Student: The target is a polyhydroxyalkanoic acid system protein from Gammaproteobacteria, possibly just one domain of it: MTRITIERSHNLGIEEARQRAQVLADRLSSQYDVRCSWNGDCLEFKRSGADGRIEVGDDSVRVELKLGLLLSALGSTIRREIENTLDKSLQA

The starting binder is a nanobody, numbered sequentially along its chain: QVQLVESGGGLVQAGGSLRLSCAASGITVGDSDMGWYRQAPGKERELVAGIYGDRGTLYYADSVKGRFTISRDNAKNTVYLQMNSLKPEDTAVYYCAADESIDSDYDYWGQGTQVTVSS

Computed backbone of the complex, before any changes:
Amino acid sequence: MTRITIERSHNLGIEEARQRAQVLADRLSSQYDVRCSWNGDCLEFKRSGADGRIEVGDDSVRVELKLGLLLSALGSTIRREIENTLDKSLQA
Amino acid sequence: QVQLVESGGGLVQAGGSLRLSCAASGITVGDSDMGWYRQAPGKERELVAGIYGDRGTLYYADSVKGRFTISRDNAKNTVYLQMNSLKPEDTAVYYCAADESIDSDYDYWGQGTQVTVSS
């Protein structure tokens, strides 16, 4: 099992940051067939072999992801994709 | 109840080809994560190829890129590994594997099929 944690700061405020987190969620849903749903300010996503969440705060976004045996082989690719998408999405 | 049954292994000369099959029951291959592992004597199992989810995203280990191709036939619920340009270093037991859940320590494995590549 592989765990990925990525955190970025932002100056957008929570409502705009939620919209930007949805962009990441849409990309993951399109690329890896994950199911996403909001629970408060936490966007949860799930598929066979992976669990994750995007915690949206007033000045930060934190992504936590757990990968099972087969998906762990893609772990560095998935980390890079998330980092790149967050860096682009969180620009003011 | 998930079962994975490998077939297609055997003895082949270097430079030759084999196609492995993994017939699955109890899971739907077309929307599951599936992979082929191999284990040579005295070595740990290594993932050689994977096909992920309904999009079919592919993974190949560097040692087999350009020589091995993973594929699936969703109508037959079967995963394949086409192995071309085989080398003695490819000699191993090949296992089909499937992931079930992140919250479970349980992965599904076949019994394995022996591939032996002679020079």

Where do they meet?

Tutor: The target offers a hydrophobic patch, running from loop residue L69 into helical L70, L71, A73 and L74. Nearby are strand residue R47, loop residues S48 and G49, and helical S30 to Y32, followed by D33. Both chains have a D33, and every swap is on the binder. All structures and outcomes here are computed, with none measured.

Student: The first candidate is D103E in CDR3, where the aspartate lies near the like charge of target D51. Tell me whether predicted binding is better or worse than at the start.

Tutor: Neither; it looks about equal. The glutamate finds no steady partner, so this position probably contributes little. The starting design stays.

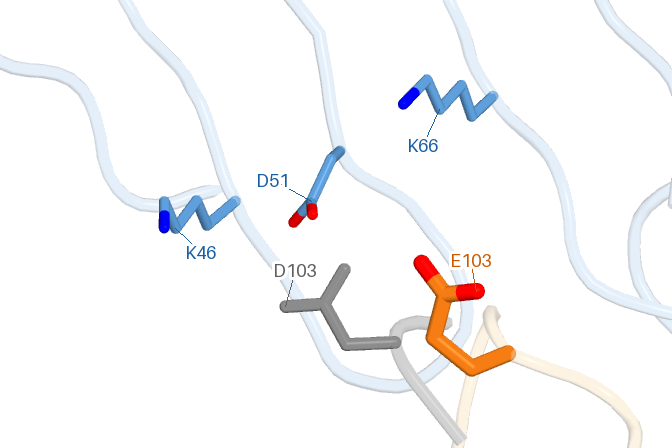
D103E near target K46, D51 and K66, with the old side chain gray, the new one orange and target residues blue. In every panel, a dashed line is a polar contact in that particular model; the text counts only contacts that most of the models share.

Student: D99 in CDR3 hydrogen-bonds to the backbone of target L69 and rests against L70. Would D99F help or hurt the predicted interaction?

Tutor: Hurt. The binder has no reliable placement, so there are no new contacts to read. Phenylalanine cannot make that side-chain hydrogen bond and may be too bulky here.

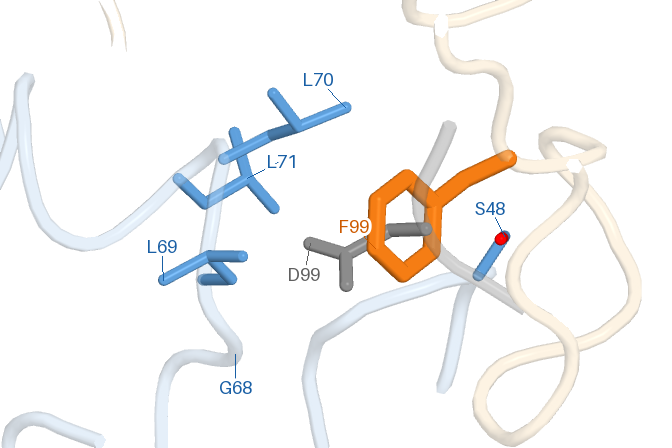
D99F with target S48 and G68 to L71.

Student: Next is R55Q+D99F. R55 in CDR2 lies against target S30, Q31 and D33, hydrogen-bonding to S30 and D33. Does the pair strengthen or weaken the modelled complex?

Tutor: Weakens it, and the placement is again uncertain. D99F hurts by itself, so all we learn about R55Q is that it offers no rescue.

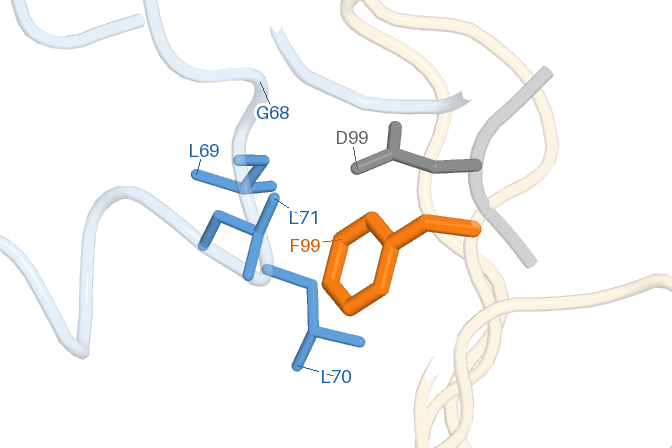
D99F with target G68 to L71.

Student: Take D33N+Y52W+R55Y. Binder D33 in CDR1 forms a salt bridge with target R47 and touches L70. Y52 in CDR2 hydrogen-bonds to the backbone of target L70 and lies against L70, L71 and L74, while R55 meets the stretch around target Q31. Is predicted binding better or worse?

Tutor: Worse, with no trustworthy pose. Losing the charge pair or crowding the leucines could be responsible, but the swaps cannot be separated. The starting design remains the best so far.

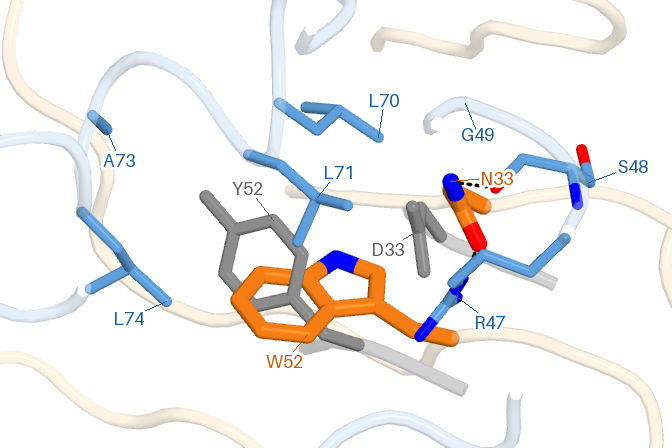
Y52W and D33N with target R47 to G49, L70, L71, A73 and L74.

Student: D54 in CDR2 sits near the like charge of target D33, and D107 in CDR3 touches target L69. Would D54S+D107Y help or hurt in the predictions?

Tutor: Help, and both carry forward. S54 hydrogen-bonds to target D33, through its backbone as well. Y107 lies against target L69 and hydrogen-bonds to its backbone, while binder D99 loses its bond there. Relieving repulsion and covering a leucine are both plausible gains, though neither is isolated.

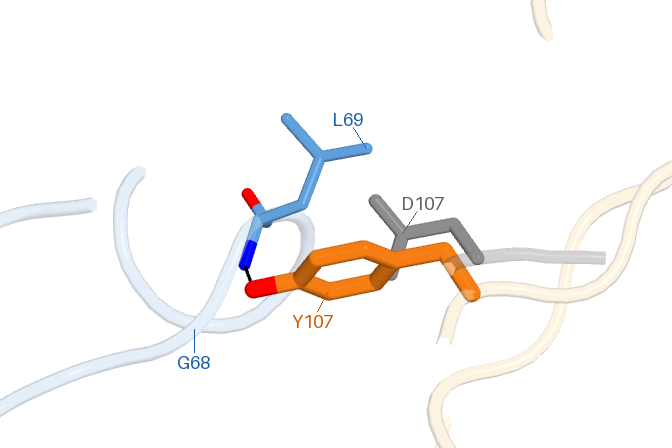
D107Y with target G68 and L69.

Student: R55 now just touches target Q31, and Y59 in CDR2 covers target A73 and L74. Does R55Q+Y59V strengthen or weaken the predicted complex?

Tutor: Weakens it, leaving the binder's position in doubt. Valine may be too short to cover that helix surface, but R55Q could also be responsible. Neither is kept.

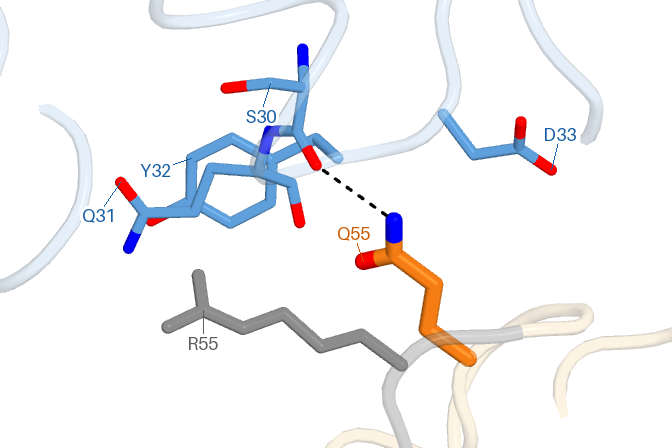
R55Q with target S30 to D33.

Student: What about Y59F, at that same contact with target A73 and L74? Is predicted binding better or worse than for the best design so far?

Tutor: About equal, so Y59 stays. Phenylalanine covers the same residues, suggesting that the hydroxyl is dispensable.

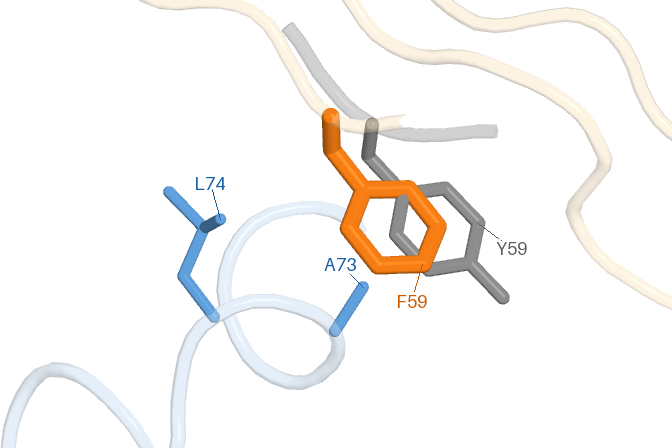
Y59F with target A73 and L74.

Student: T57 in CDR2 only grazes target L74. Would T57I help or hurt the modelled interaction?

Tutor: Help, and it is kept. I57 settles against target Y32. A larger, nonpolar side chain probably suits that aromatic neighbor better.

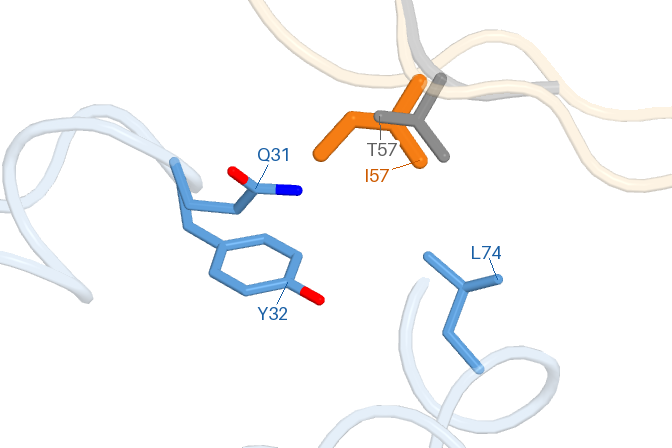
T57I with target Q31, Y32 and L74.

Student: M34 in CDR1 makes only glancing contact with target L70. Does M34L strengthen or weaken the computed complex?

Tutor: Strengthens it, so it joins the best design so far. Leucine is just as marginal a neighbor of L70, and the contacts do not explain the gain.

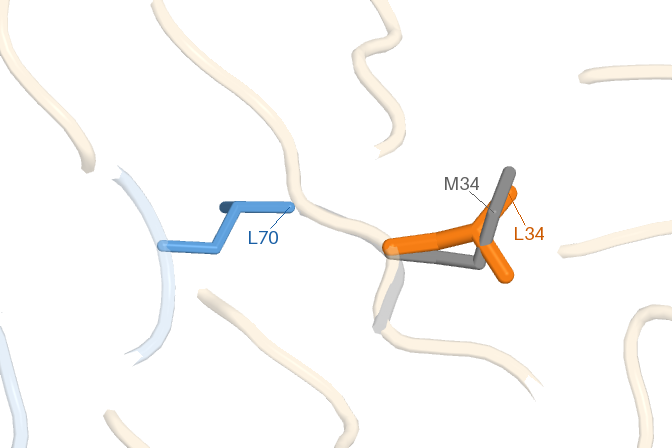
M34L with target L70.

Student: In CDR3, A97 brushes target L70 and D99 rests against it. Tell me whether A97I+D99Q leaves predicted binding better or worse.

Tutor: Neither, and the pair is set aside. I97 meets target L70 properly, but binder framework residue Y37 loses it, and Q99 only skims target S48, G49 and L70. The gains and losses may cancel.

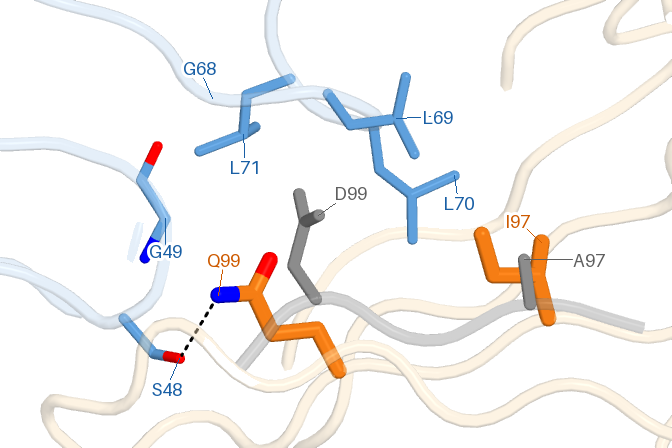
D99Q and A97I with target S48, G49 and G68 to L71.

Student: Consider S54D+I57R+D99Q. S54 hydrogen-bonds to target D33, I57 lies against target Q31 and Y32, and D99 touches target L70. Would these help or hurt the predicted interaction?

Tutor: Hurt, by a lot. The pose shifts, and D54 loses the serine's bonds. Binder R57 and R55 form salt bridges with target D33, but R57 also approaches the positive target R47. Q99 hydrogen-bonds to the backbone of target L69. The new charges are likely suspects, though none is isolated. New salt bridges do not guarantee a better design.

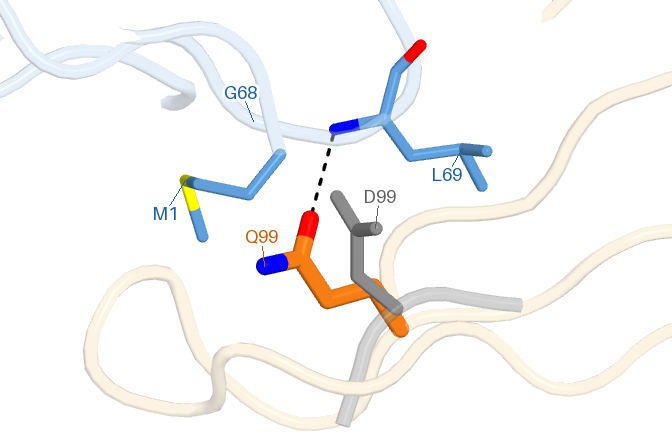
D99Q with target M1, G68 and L69, the old binder laid onto the new pose.

Student: Back on the best design so far, A97 still brushes target L70. Does A97I alone strengthen or weaken the modelled complex?

Tutor: It does neither and is not kept. I97 only grazes target L69 and L70, while binder Y37 again loses L70. The extra bulk seems to add little by itself.

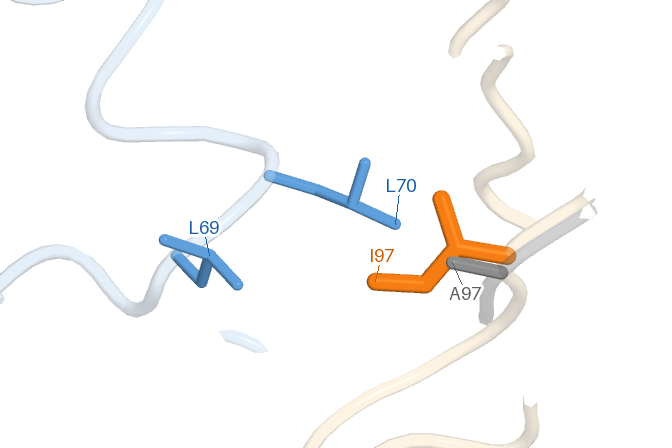
A97I with target L69 and L70.

Student: Now A97I+D99Q+E100H. A97 and D99 border target L70, and the backbone of E100 in CDR3 hydrogen-bonds to target S48. Is predicted binding better or worse?

Tutor: Better, and all three carry forward. I97 presses against target L70 and Q99 against S48 and G49, while binder Y37 loses the leucines. H100 keeps the backbone bond. Since A97I+D99Q made no clear difference, E100H appears to tip the balance in this combination, though its unchanged contact does not show why.

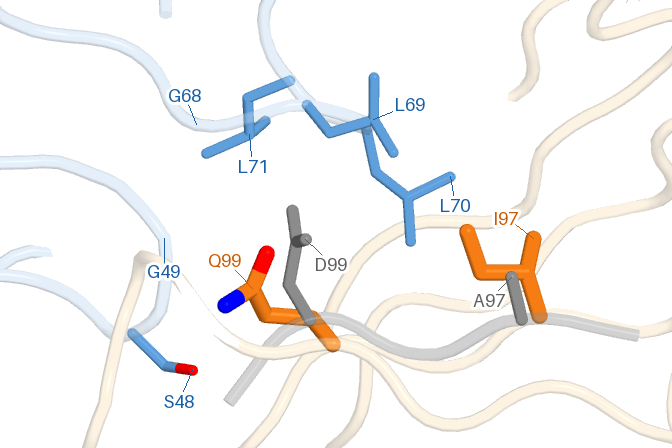
D99Q and A97I with target S48, G49 and G68 to L71.

Student: With Q99 against target S48 and G49, would Q99L help or hurt the predicted interaction?

Tutor: Help, and it is kept. L99 rests against target S48, binder Y37 and I97 reach target L69, and binder S104 gains a backbone hydrogen bond to S48. Leucine may seat the loop better without the bulk of phenylalanine, although that was tried in a different background.

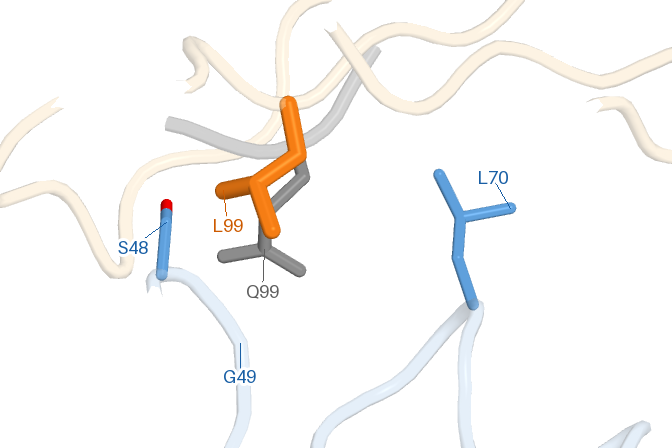
Q99L with target S48, G49 and L70.

Student: S54 still bonds to target D33, and Y59 covers target A73 and L74. Does S54M+Y59T strengthen or weaken the computed complex?

Tutor: Weakens it greatly. M54 has no lasting contact, T59 keeps only L74, and the binder's framework contacts rearrange. Both the lost hydrogen bonds and the reduced cover could matter. Neither swap is kept.

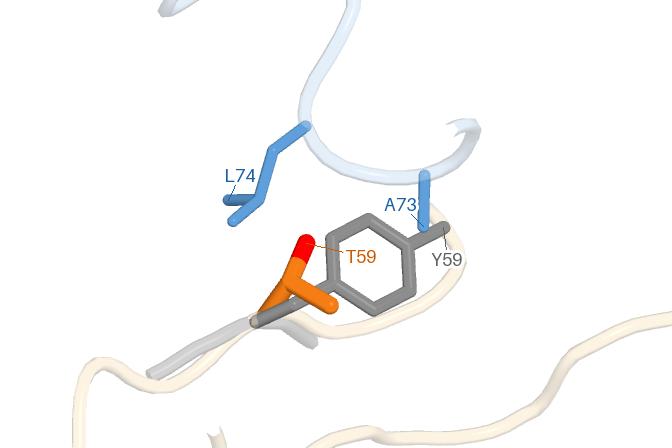
Y59T with target A73 and L74.

Student: Y52 hydrogen-bonds to the backbone of target L70 and lies against L70, L71 and L74. Tell me whether Y52H leaves predicted binding better or worse.

Tutor: Far worse, so Y52 stays. Histidine keeps the same contacts, so they say little about the size of the drop, although binder S104 loses its bond to target S48. A smaller, more polar ring may fit the leucines poorly.

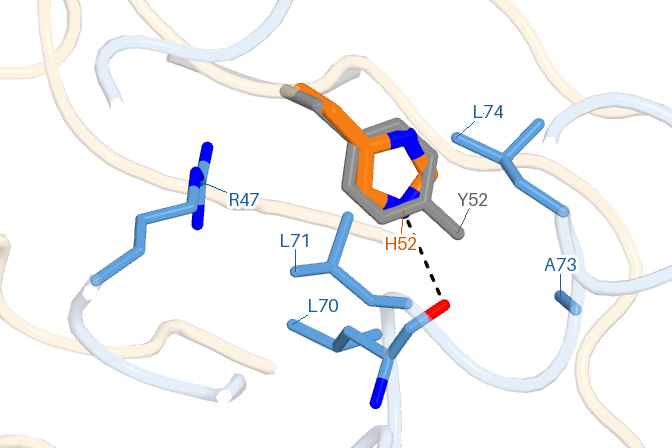
Y52H with target R47, L70, L71, A73 and L74.

Student: Binder D33 forms the salt bridge with target R47. Would D33I help or hurt the modelled interaction?

Tutor: Hurt severely, and no dependable pose emerges. Isoleucine cannot pair with arginine, which suggests that the salt bridge anchors the binder. The earlier candidate containing D33N fits that reading. The aspartate stays.

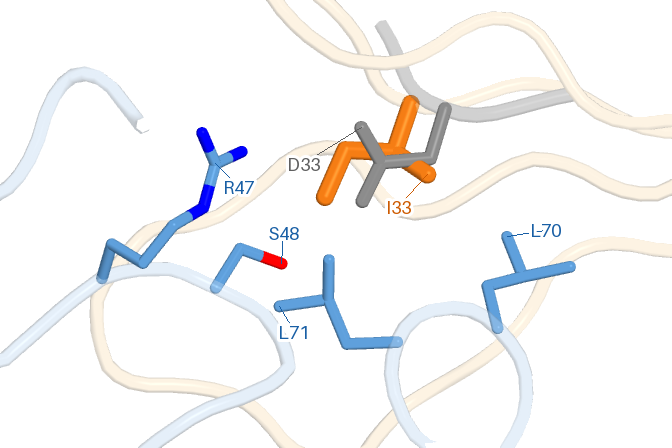
D33I with target R47, S48, L70 and L71.

Student: Does Y59K, at the contact with target A73 and L74, strengthen or weaken the predicted complex?

Tutor: Weakens it. Lysine still reaches both, and binder I57 gains target L74, but binder L47 loses target L70. A flexible, charged chain probably covers this nonpolar surface less well than a ring, consistent with phenylalanine being tolerated.

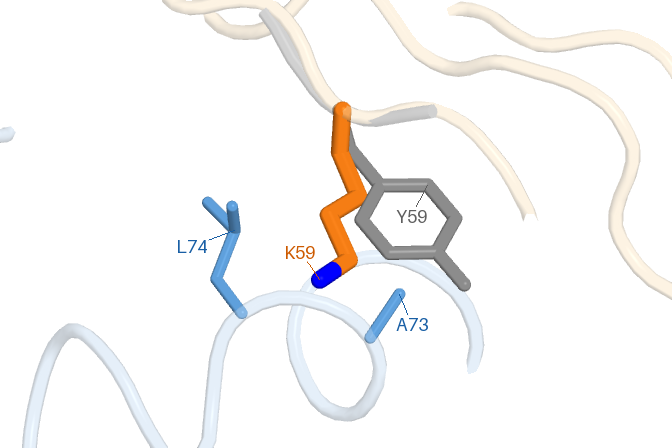
Y59K with target A73 and L74.

Student: Which design is best overall?

Tutor: The one reached with Q99L, which carries M34L+D54S+T57I+A97I+D99L+E100H+D107Y relative to the start. It is predicted to bind far better, with a confidently modelled interface: QVQLVESGGGLVQAGGSLRLSCAASGITVGDSDLGWYRQAPGKERELVAGIYGSRGILYYADSVKGRFTISRDNAKNTVYLQMNSLKPEDTAVYYCIALHSIDSDYYYWGQGTQVTVSS

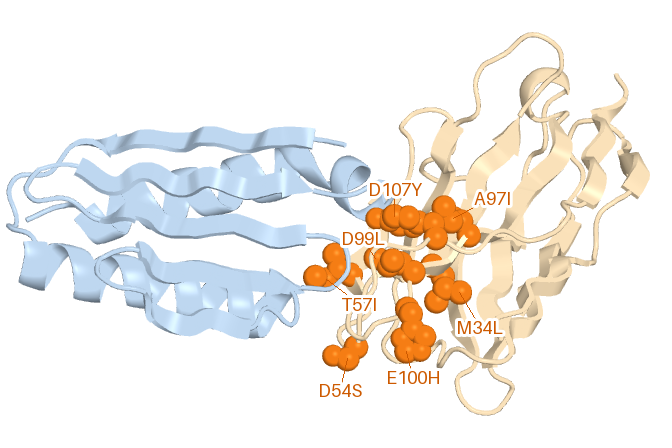
The whole final complex, with the target pale blue, the binder pale orange and side chains that differ from the start as orange spheres.

Student: So what does this target want from a binder?

Tutor: The predictions favor nonpolar cover over the target's L69 to L74 patch, with polar anchors around it. On the binder, that means tyrosine at 52, an aromatic ring at 59 and support from framework Y37 and L47. They favor aspartate at 33 for target R47 and isoleucine at 57 for target Q31 and Y32. Serine at 54 for target D33 and tyrosine at 107 for target L69 are favored as a pair.

In CDR3, they favor leucine at 99 beside target S48, accompanied by I97 and H100, with backbone hydrogen bonds to S48 from positions 100 and 104. Leucine at binder 34 also helps, for unclear reasons.

They argue against removing the acid at binder 33, and against histidine at 52, lysine at 59 or phenylalanine at 99. Charges at 54 and 57, methionine at 54, small side chains at 59 and replacements for R55 also look unpromising, though that evidence comes only from combined swaps.